# Side-chain replacements in a nanobody against arsenate reductase

Target, arsenate reductase from a Saprospirales bacterium: MNKIFYLSTCDTCKRILKEVQPNESIDLQDIKKLHITAAELDAIHEMVGGSYEDLMNKRARIYKLEGLKEKCLTEDNIKGWILKEYSMLKRPLAIIDGEVFTGNSKVTVADLKAKLSK

Starting nanobody (both chains numbered sequentially): QVQLQESGGGLVQAGGSLRLSCAASGNTFDIKNMGWYRQAPGKERELVASITSVGKPFYADSVKGRFTISRDNAKNTVYLQMNSLKPEDTAVYYCAASTRVGTGKGGLTLRAVAYWGQGTQVTVSS

Predicted starting complex, target first:
């Protein structure tokens, strides 16, 4: 799987995609048009080896509106929220040659760019 | 603050084995991925192996099949079993840990390393 999940309405995602310049072999998937599937999320979670919380966008409006910070969410609850609400997926989310790059930190973006430059 | 302490380095004949250990102490709560880098004289520091908090390993091509990384989360300790050692494996081996996931190379790219050990010398004689 050589894919980048992104959000087309997110200026930060668009800026990052221009910066890292993925080539034609990389599948760019706009999560607003086609959200991540349960199978895809489970595979990425297994590769990352952490919690589903590590893949959650805690800055999403729905996170605050539903009071999720104050709730004791199980792993199944967190997965359910990410699958239900595309805005809850941390993005960009890249899988390149079996390596996962998650989020918009300068460290992650630099490492993704380096990976894509080979 | 986290401190990483390596042990198990030394001198060994080619074809031999060594087992490195690295214990993390201090505020280890935020550690995500752990692993090993090495640096030979005049060379750049390179990733040898990394392991996630759930035990998923990543290996450099030069060590696949010869080295095995493992982790004991209860002890905050990572191990590197090094078999079939070659003179080319001679280097200072550094324990490394990250506080981020999803940065490539099993989450332990050079930019992602938050904590380094002081290093332990491994010397493989012919």
């Amino acid at each position: 799987m050589n894919k980048i999940f992104y959000l087309s309405t997110c200026d930060t995602c668009k800026r990052i995609l221009k910066e890292v310049q993925p080539n034609e072999s990389i599948d760019l998937q706009d999560i607003k048009k086609l959200h991540i599937t349960a199978a895809e999320l489970d595979a990425i979670h297994e590769m990352v080896g952490g919690s589903y919380e590590d893949l959650m966008n805690k800055r999403a409006r729905i996170y605050k509106l539903e009071g999720l910070k104050e709730k004791c969410l199980t792993e199944d609850n967190i997965k359910g929220w990410i699958l239900k609400e595309y805005s809850m997926l941390k993005r960009p989310l890249a899988i390149i040659d079996g390596e996962v790059f998650t989020g918009n930190s300068k460290v992650t973006v630099a490492d993704l760019k380096a990976k894509l430059s080979k | 603050q986290v401190q990483l302490q390596e042990s198990g380095g030394g001198l060994v004949q080619a074809g031999g084995s060594l087992r490195l250990s690295c214990a993390a102490s201090g505020n280890t709560f935020d550690i995500k991925n752990m692993g090993w880098y090495r640096q030979a004289p005049g060379k750049e520091r390179e990733l040898v192996a990394s392991i996630t908090s759930v035990g998923k390993p990543f290996y450099a091509d030069s060590v696949k099949g010869r080295f095995t990384i493992s982790r004991d989360n209860a002890k905050n300790t990572v191990y590197l079993q090094m078999n079939s050692l070659k003179p080319e494996d001679t280097a200072v081996y550094y324990c490394a840990a990250s506080t981020r996931v999803g940065t490539g190379k099993g989450g332990l790219t050079l930019r992602a390393v938050a904590y380094w050990g002081q290093g332990t010398q491994v010397t493989v004689s012919s």

All structures here were modeled, so every effect on binding is a prediction rather than a measurement.

Step 1. The starting nanobody, the first template, received S53A+V54R+R100E+T103N. In CDR2, S53 had grazed target G49 and V54 had rested against it. In CDR3, R100 had brushed target S105, and T103 had made a backbone hydrogen bond with target V100. The variant was a keeper, predicted to bind better, and became the template. A53 changed little, but R54 hydrogen-bonded to the backbone of target G49 and G50. E100 bonded to target S105 and T108, and N103 also to T108. Exposed backbone and hydroxyl groups welcome polar partners, which probably helped, although no replacement could be credited alone.

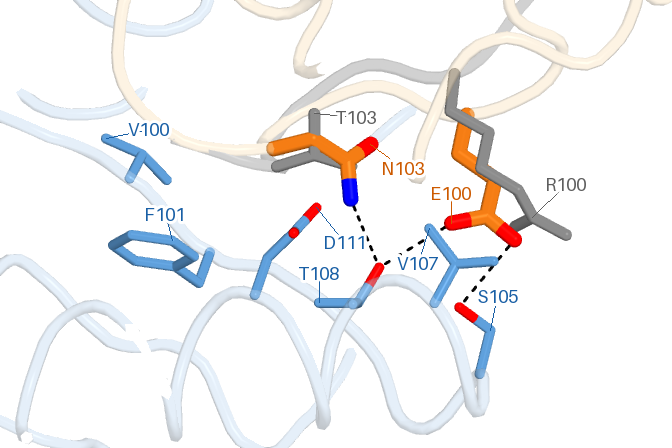
T103N and R100E near target V100, S105, T108 and D111, with old side chains gray, new ones orange and target residues blue. These views use one predicted model apiece and draw its polar contacts as dashes; the discussion ignores those that don't recur across predictions.

Step 2. G104R+T109S altered CDR3, where G104 had bonded backbone to backbone with target V100 and T109 had packed against and hydrogen-bonded to target D111. The variant's predicted grip was far looser than before, and the template stayed. R104 lay against target E99, and binder N103 found the backbone of target G98 and V100. However, S109 had no stable partner, and binder R111 left target A110. Weakened contact with the helix carrying D111 may have outweighed the gains.

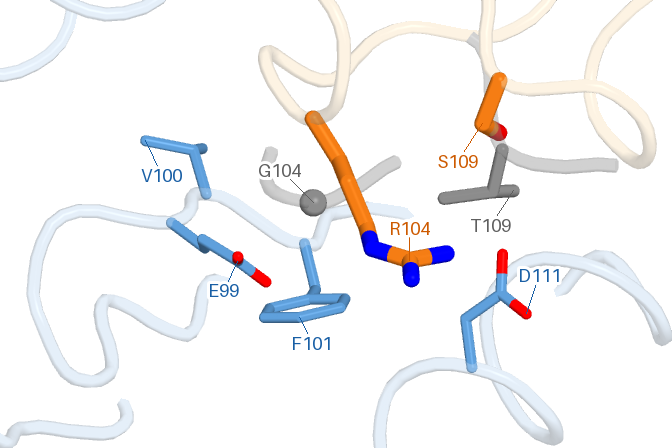
G104R and T109S with target E99, V100, F101 and D111.

Step 3. K32Q+E100T replaced the CDR1 lysine that formed a salt bridge with target D54 and the glutamate that bonded to target S105 and T108. Once these were introduced, the nanobody became a much weaker binder in the model, and the pair was discarded. No reliable complex emerged. Glutamine lacks the charge for a salt bridge and threonine has less reach than glutamate, so either could have been responsible.

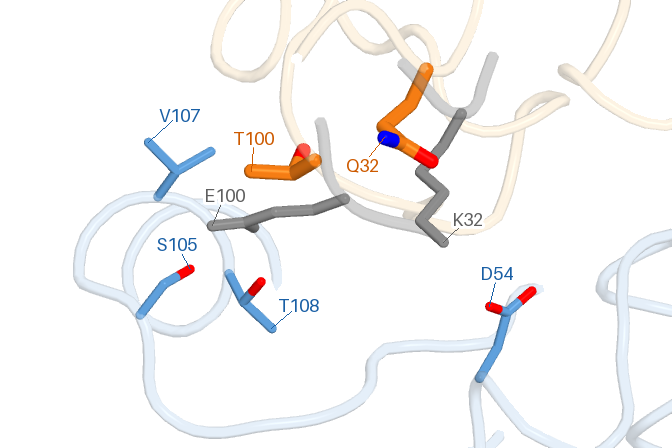
E100T and K32Q with target D54, S105, V107 and T108.

Step 4. In V101N+N103W, the outgoing valine had leaned on target V48 and D54, and the asparagine had bonded to target T108. The pair was predicted to render the binder far less potent than the template, which was retained. The binding geometry was uncertain. Making a nonpolar contact polar could have hurt, as could forcing an indole ring into a small polar site.

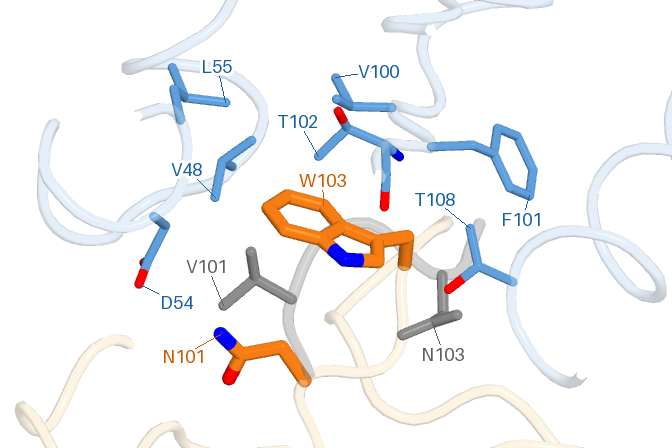
N103W and V101N with target V48, D54, V100 and T108.

Step 5. K56R+G102Q+N103S+R111N touched several parts of the interface. K56 in CDR2 had bonded to the backbone of target E46, G102 to that of target T102, and N103 to target T108. R111 had packed on target A110 and formed a salt bridge with D111. The variant was dropped, with much worse predicted binding. It could not be placed with confidence, so blame could not be assigned, though losing the charge opposite D111 was a plausible cost.

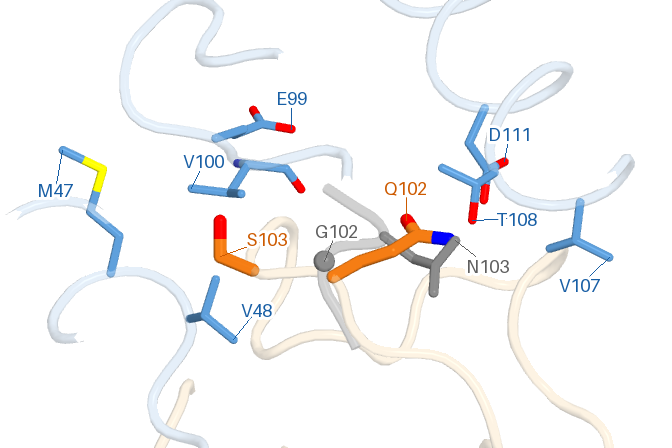
N103S and G102Q, with the variant laid onto the earlier design's pose, near target M47, V48, E99, V100 and T108.

Step 6. K105E+R111E reversed two charges in CDR3. K105 had a backbone hydrogen bond to target E99, and R111 had its salt bridge with target D111. The modeled grip was much looser than before, so the template stood. E105 kept the backbone bond, whereas E111 put a negative charge beside the target's D111. Trading attraction for repulsion there was the likeliest cause.

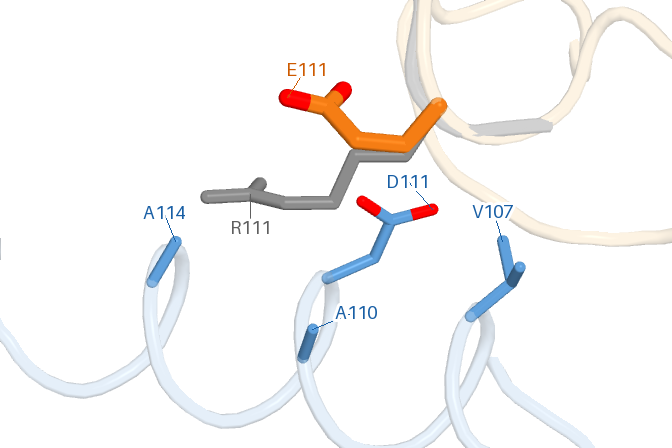
R111E with target V107, A110, D111 and A114.

Step 7. R54W+V101Y put aromatic rings where R54 had bonded to target G49 and G50 and V101 had touched target V48 and D54. With them, the nanobody became a far weaker predicted binder and was set aside. The model settled on no dependable arrangement. Tryptophan cannot reproduce arginine's flexible, charged hydrogen-bond donor, and tyrosine may have overfilled the valine's space.

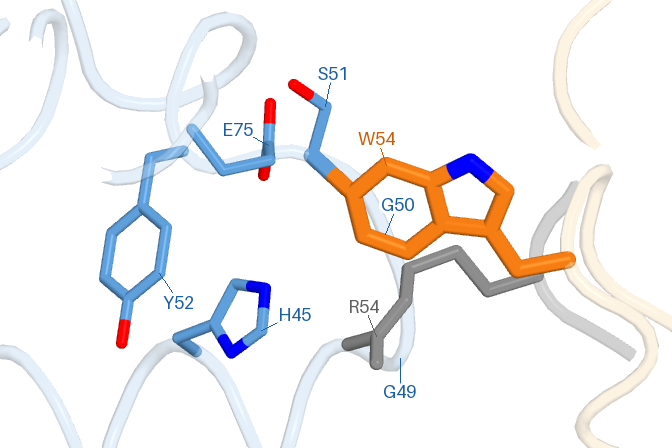
R54W with target H45, G49, G50 and S51.

Step 8. V101I+G102L enlarged neighboring CDR3 residues, the valine against target V48 and D54 and the glycine whose backbone bonded to target T102. This was expected to leave the binder much less potent, and the template was unchanged. I101 kept the valine's partners and added target T102, but L102 lost the backbone bond and only skimmed target V100. Binder T109 also stopped packing on target D111. The loop may have needed glycine to approach the target's strand closely.

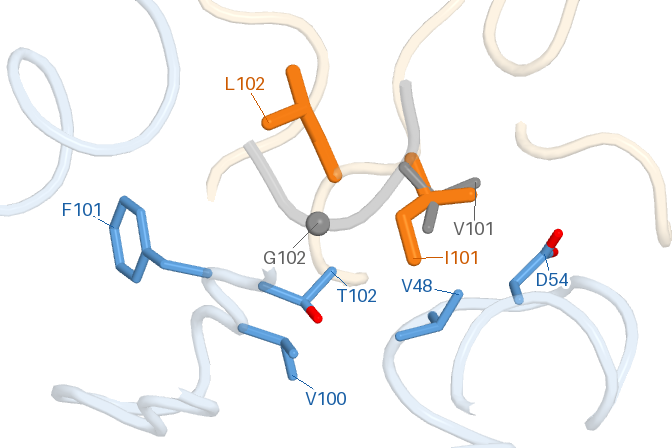
V101I and G102L with target V48, D54, V100, F101 and T102.

Step 9. T52S+N103D made two small changes. T52 in CDR2 had packed on target G49 and bonded to its backbone, while N103 had bonded to target T108. The variant was a drop, predicted to bind worse. S52 preserved the threonine's contacts. D103 made a backbone bond with target V100 but sat against the negative target D111, which suggested that the new charge did the damage.

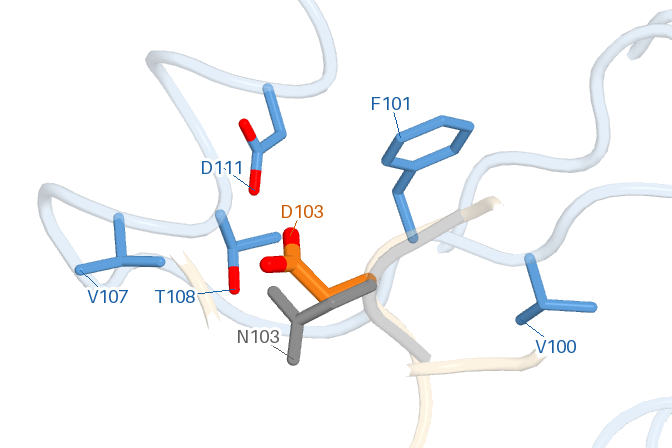
N103D with target V100, F101, T108 and D111.

Step 10. T52R+N103K placed long, positive side chains at the same positions, which had faced target G49 and T108. The computed grip was far looser than before, and neither replacement was carried forward. No trustworthy pose was found. If charge alone had governed position 103, lysine might have suited it, but its length or the bulk of R52 may have prevented a fit.

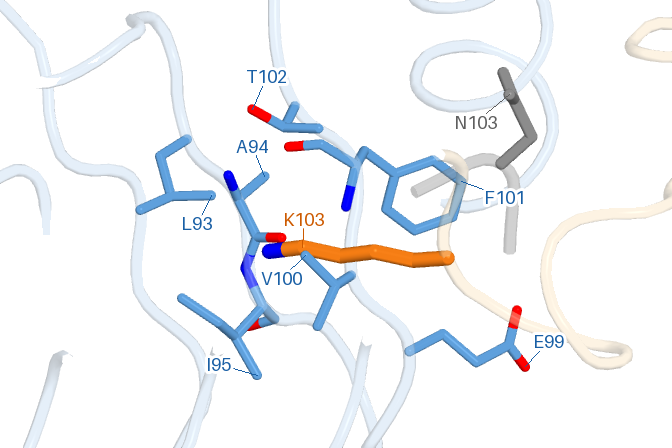
N103K, with the variant laid onto the earlier design's pose, near target E99, V100, F101 and T102.

Step 11. R54Y+G104S replaced the arginine lying over target G49 and G50 and the glycine bonded to the backbone of target V100. Once they were introduced, the nanobody became a much weaker binder by prediction, so the template remained. Its placement was unresolved. Losing the arginine's hydrogen bonding was a possible reason, but the serine's share could not be separated.

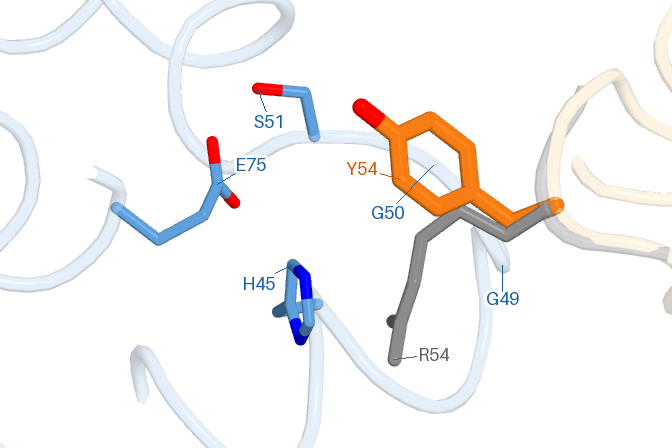
R54Y with target H45, G49, G50 and S51.

Step 12. T52N+A53M+R54Y+E100Q changed the CDR2 stretch around target G49 and G50, along with the glutamate bonded to target S105 and T108. The set was predicted to make the binder less potent than the template and was rejected. N52 bonded to the backbone of target V48, and M53 found no steady partner. Y54 and Q100 only packed, the former on target G49 and G50 and the latter on V107. Binder K32 lost its salt bridge with target D54, and binder V101 left target V48. Packing apparently did not repay the lost polar bonds.

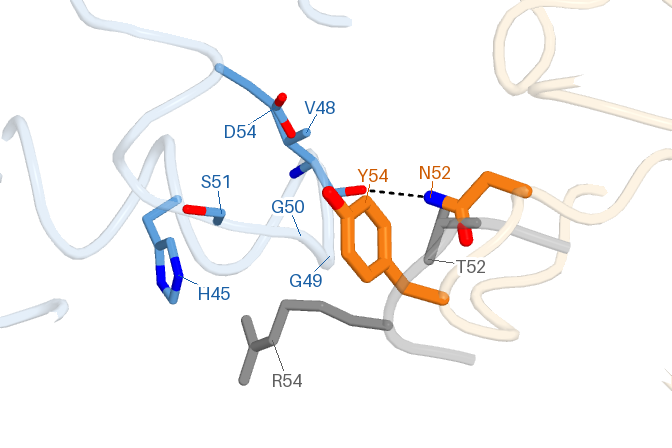
R54Y and T52N with target V48, G49, G50 and D54.

Step 13. K105E+T109P replaced the lysine whose backbone bonded to target E99 and the threonine bonded to target D111. The variant was dropped, its predicted binding far worse. The model gave no convincing complex. Proline lacks threonine's hydroxyl and restricts the backbone, while glutamate brought negative charge toward an acidic surface, so both were suspects.

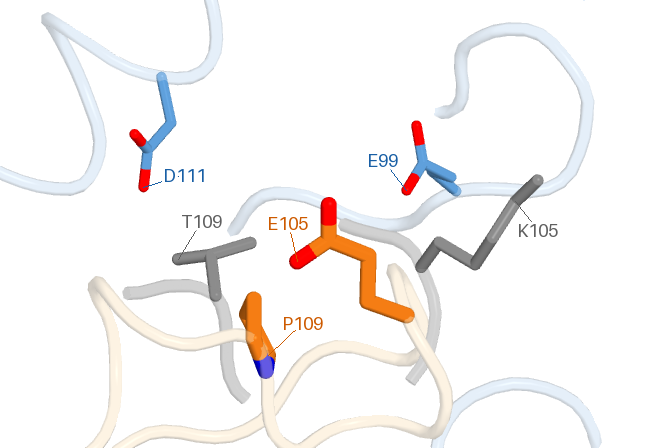
T109P and K105E with target E99 and D111.

Step 14. G104R+A112R added two arginines to CDR3. G104 had its backbone bond with target V100, and A112 had only brushed target V107 and D111. The predicted grip was tighter than before, and this variant became the template. R112 packed on target V107 and T108, hydrogen-bonded to T108 and formed a salt bridge with D111. As in step 2, R104 met target E99, binder N103 bonded to the backbone of target G98 and V100, and binder T109 lost target D111. The comparison suggested that R112 made the difference by securing that helix, although this variant also retained threonine at 109.

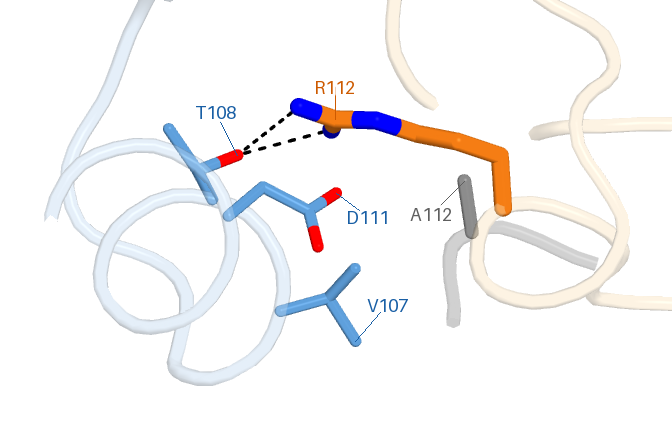
A112R with target V107, T108 and D111.

Step 15. In K56R+F58Y+N103Y+L110E, the outgoing F58 and L110 had no lasting target contacts, and K56 had bonded to the backbone of target E46. N103 had nestled against target M47, E99 and V100, bonding to the backbone of G98 and V100. With these replacements the nanobody became a far weaker modeled binder, and the template was kept. No pose was credible. A ring was probably too large for the asparagine's site, though the other changes may have contributed.

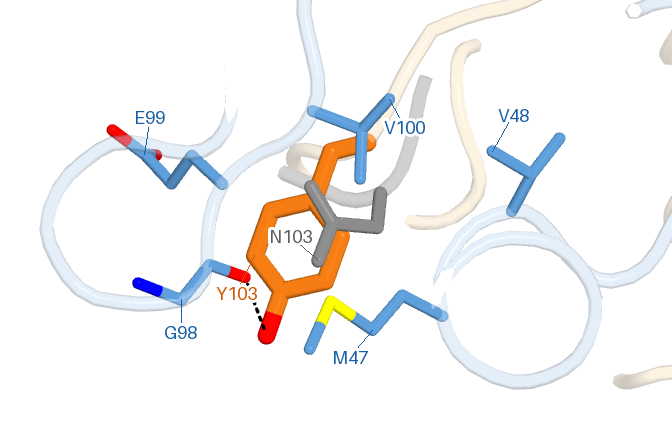
N103Y with target M47, V48, G98, E99 and V100.

Step 16. K56Y+R104Y exchanged positive residues for tyrosines. K56 had reached the backbone of target E46, and R104 had lain against target E99. The pair was predicted to render the binder more potent, and the variant became the template. Y56 hydrogen-bonded to target E46 and packed on E46 and G49, while Y104 spread across target E99, F101, D111 and K115. Binder N103 gained a bond to the backbone of target M47, and binder T109 regained target D111, although some packing elsewhere was lost. Broad ring surfaces probably covered these patches better than slender chains had.

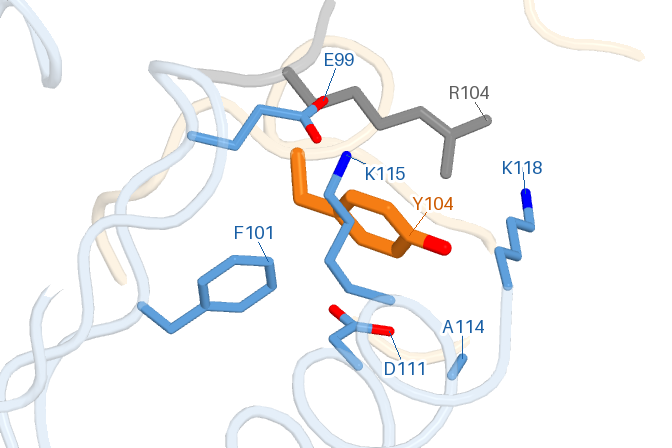
R104Y with target E99, F101, D111 and K115.

Step 17. R54Y+Y56K altered CDR2. By now R54 bonded to target H45 and G49 and formed a salt bridge with E46, while Y56 contacted target E46 and G49. The variant was a drop, predicted to bind far worse. Y54 merely packed on target G50 and S51, and K56 bonded to the backbone of target M47. Neither engaged target E46, which probably explained much of the loss.

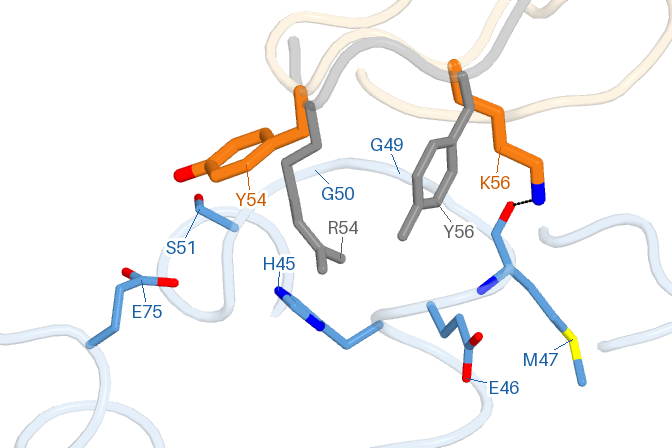
R54Y and Y56K with target H45, E46, M47, G49, G50 and S51.

Step 18. A53S+Y104S replaced the alanine that grazed target G49 and the tyrosine covering target E99, F101, D111 and K115. The expected grip was much looser than before, and the template stayed. Neither serine held a steady contact. Binder N103 lost its bonds to target M47 and G98, and binder Y56 stopped packing on target E46. Since A53 had touched so little, removing the ring was the likelier cause.

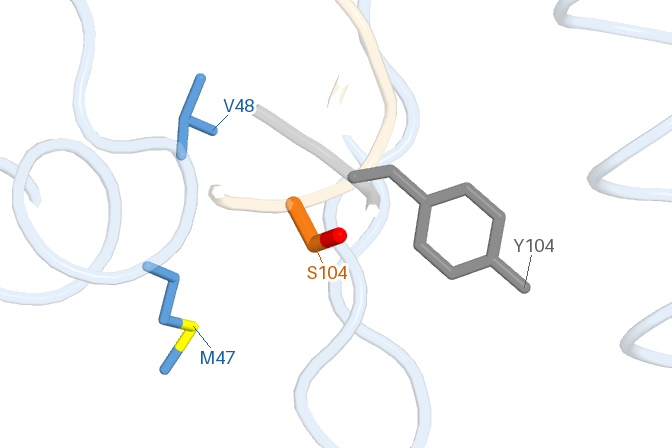
Y104S, with the old binder laid onto the new pose, near target M47 and V48.

The best design was the template from step 16, carrying S53A+V54R+K56Y+R100E+T103N+G104Y+A112R. It was predicted to bind far better than the starting nanobody, with a confidently modeled interface.

Final sequence: QVQLQESGGGLVQAGGSLRLSCAASGNTFDIKNMGWYRQAPGKERELVASITARGYPFYADSVKGRFTISRDNAKNTVYLQMNSLKPEDTAVYYCAASTEVGNYKGGLTLRRVAYWGQGTQVTVSS

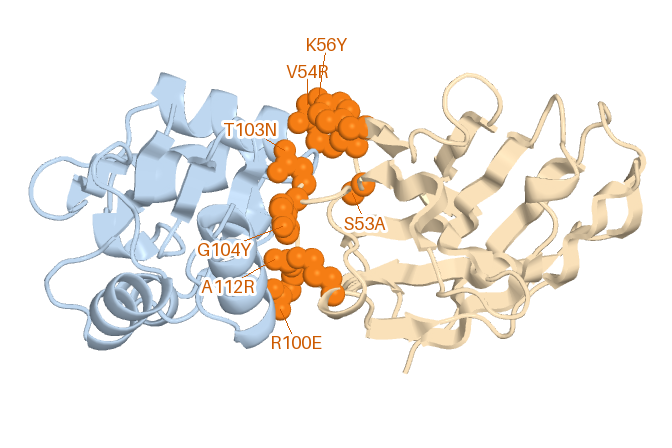
The whole final complex, with the target pale blue, the binder pale orange and side chains that differ from the start as orange spheres.

The predictions favored a binder that held several target patches with matching chemistry. Around target H45, E46, G49 and G50, they favored a small hydroxyl side chain at binder position 52, arginine at 54 and tyrosine at 56. Opposite target D54, they favored positive K32 and compact, nonpolar V101. Along the target strand, the preferred CDR3 run was G102, the small neutral amide N103 bonding to target backbone, and aromatic Y104 over target E99, F101 and K115. Target S105 and T108 suited the hydrogen-bond acceptor E100, while target D111 suited the hydroxyl of T109 and the positive charges of R111 and R112.

The predictions disfavored acidic residues near target D111, rings at binder position 54, side chains in place of G102, and bulky or charged residues at 103. Because replacements were always made in combination, each of these preferences remained an inference.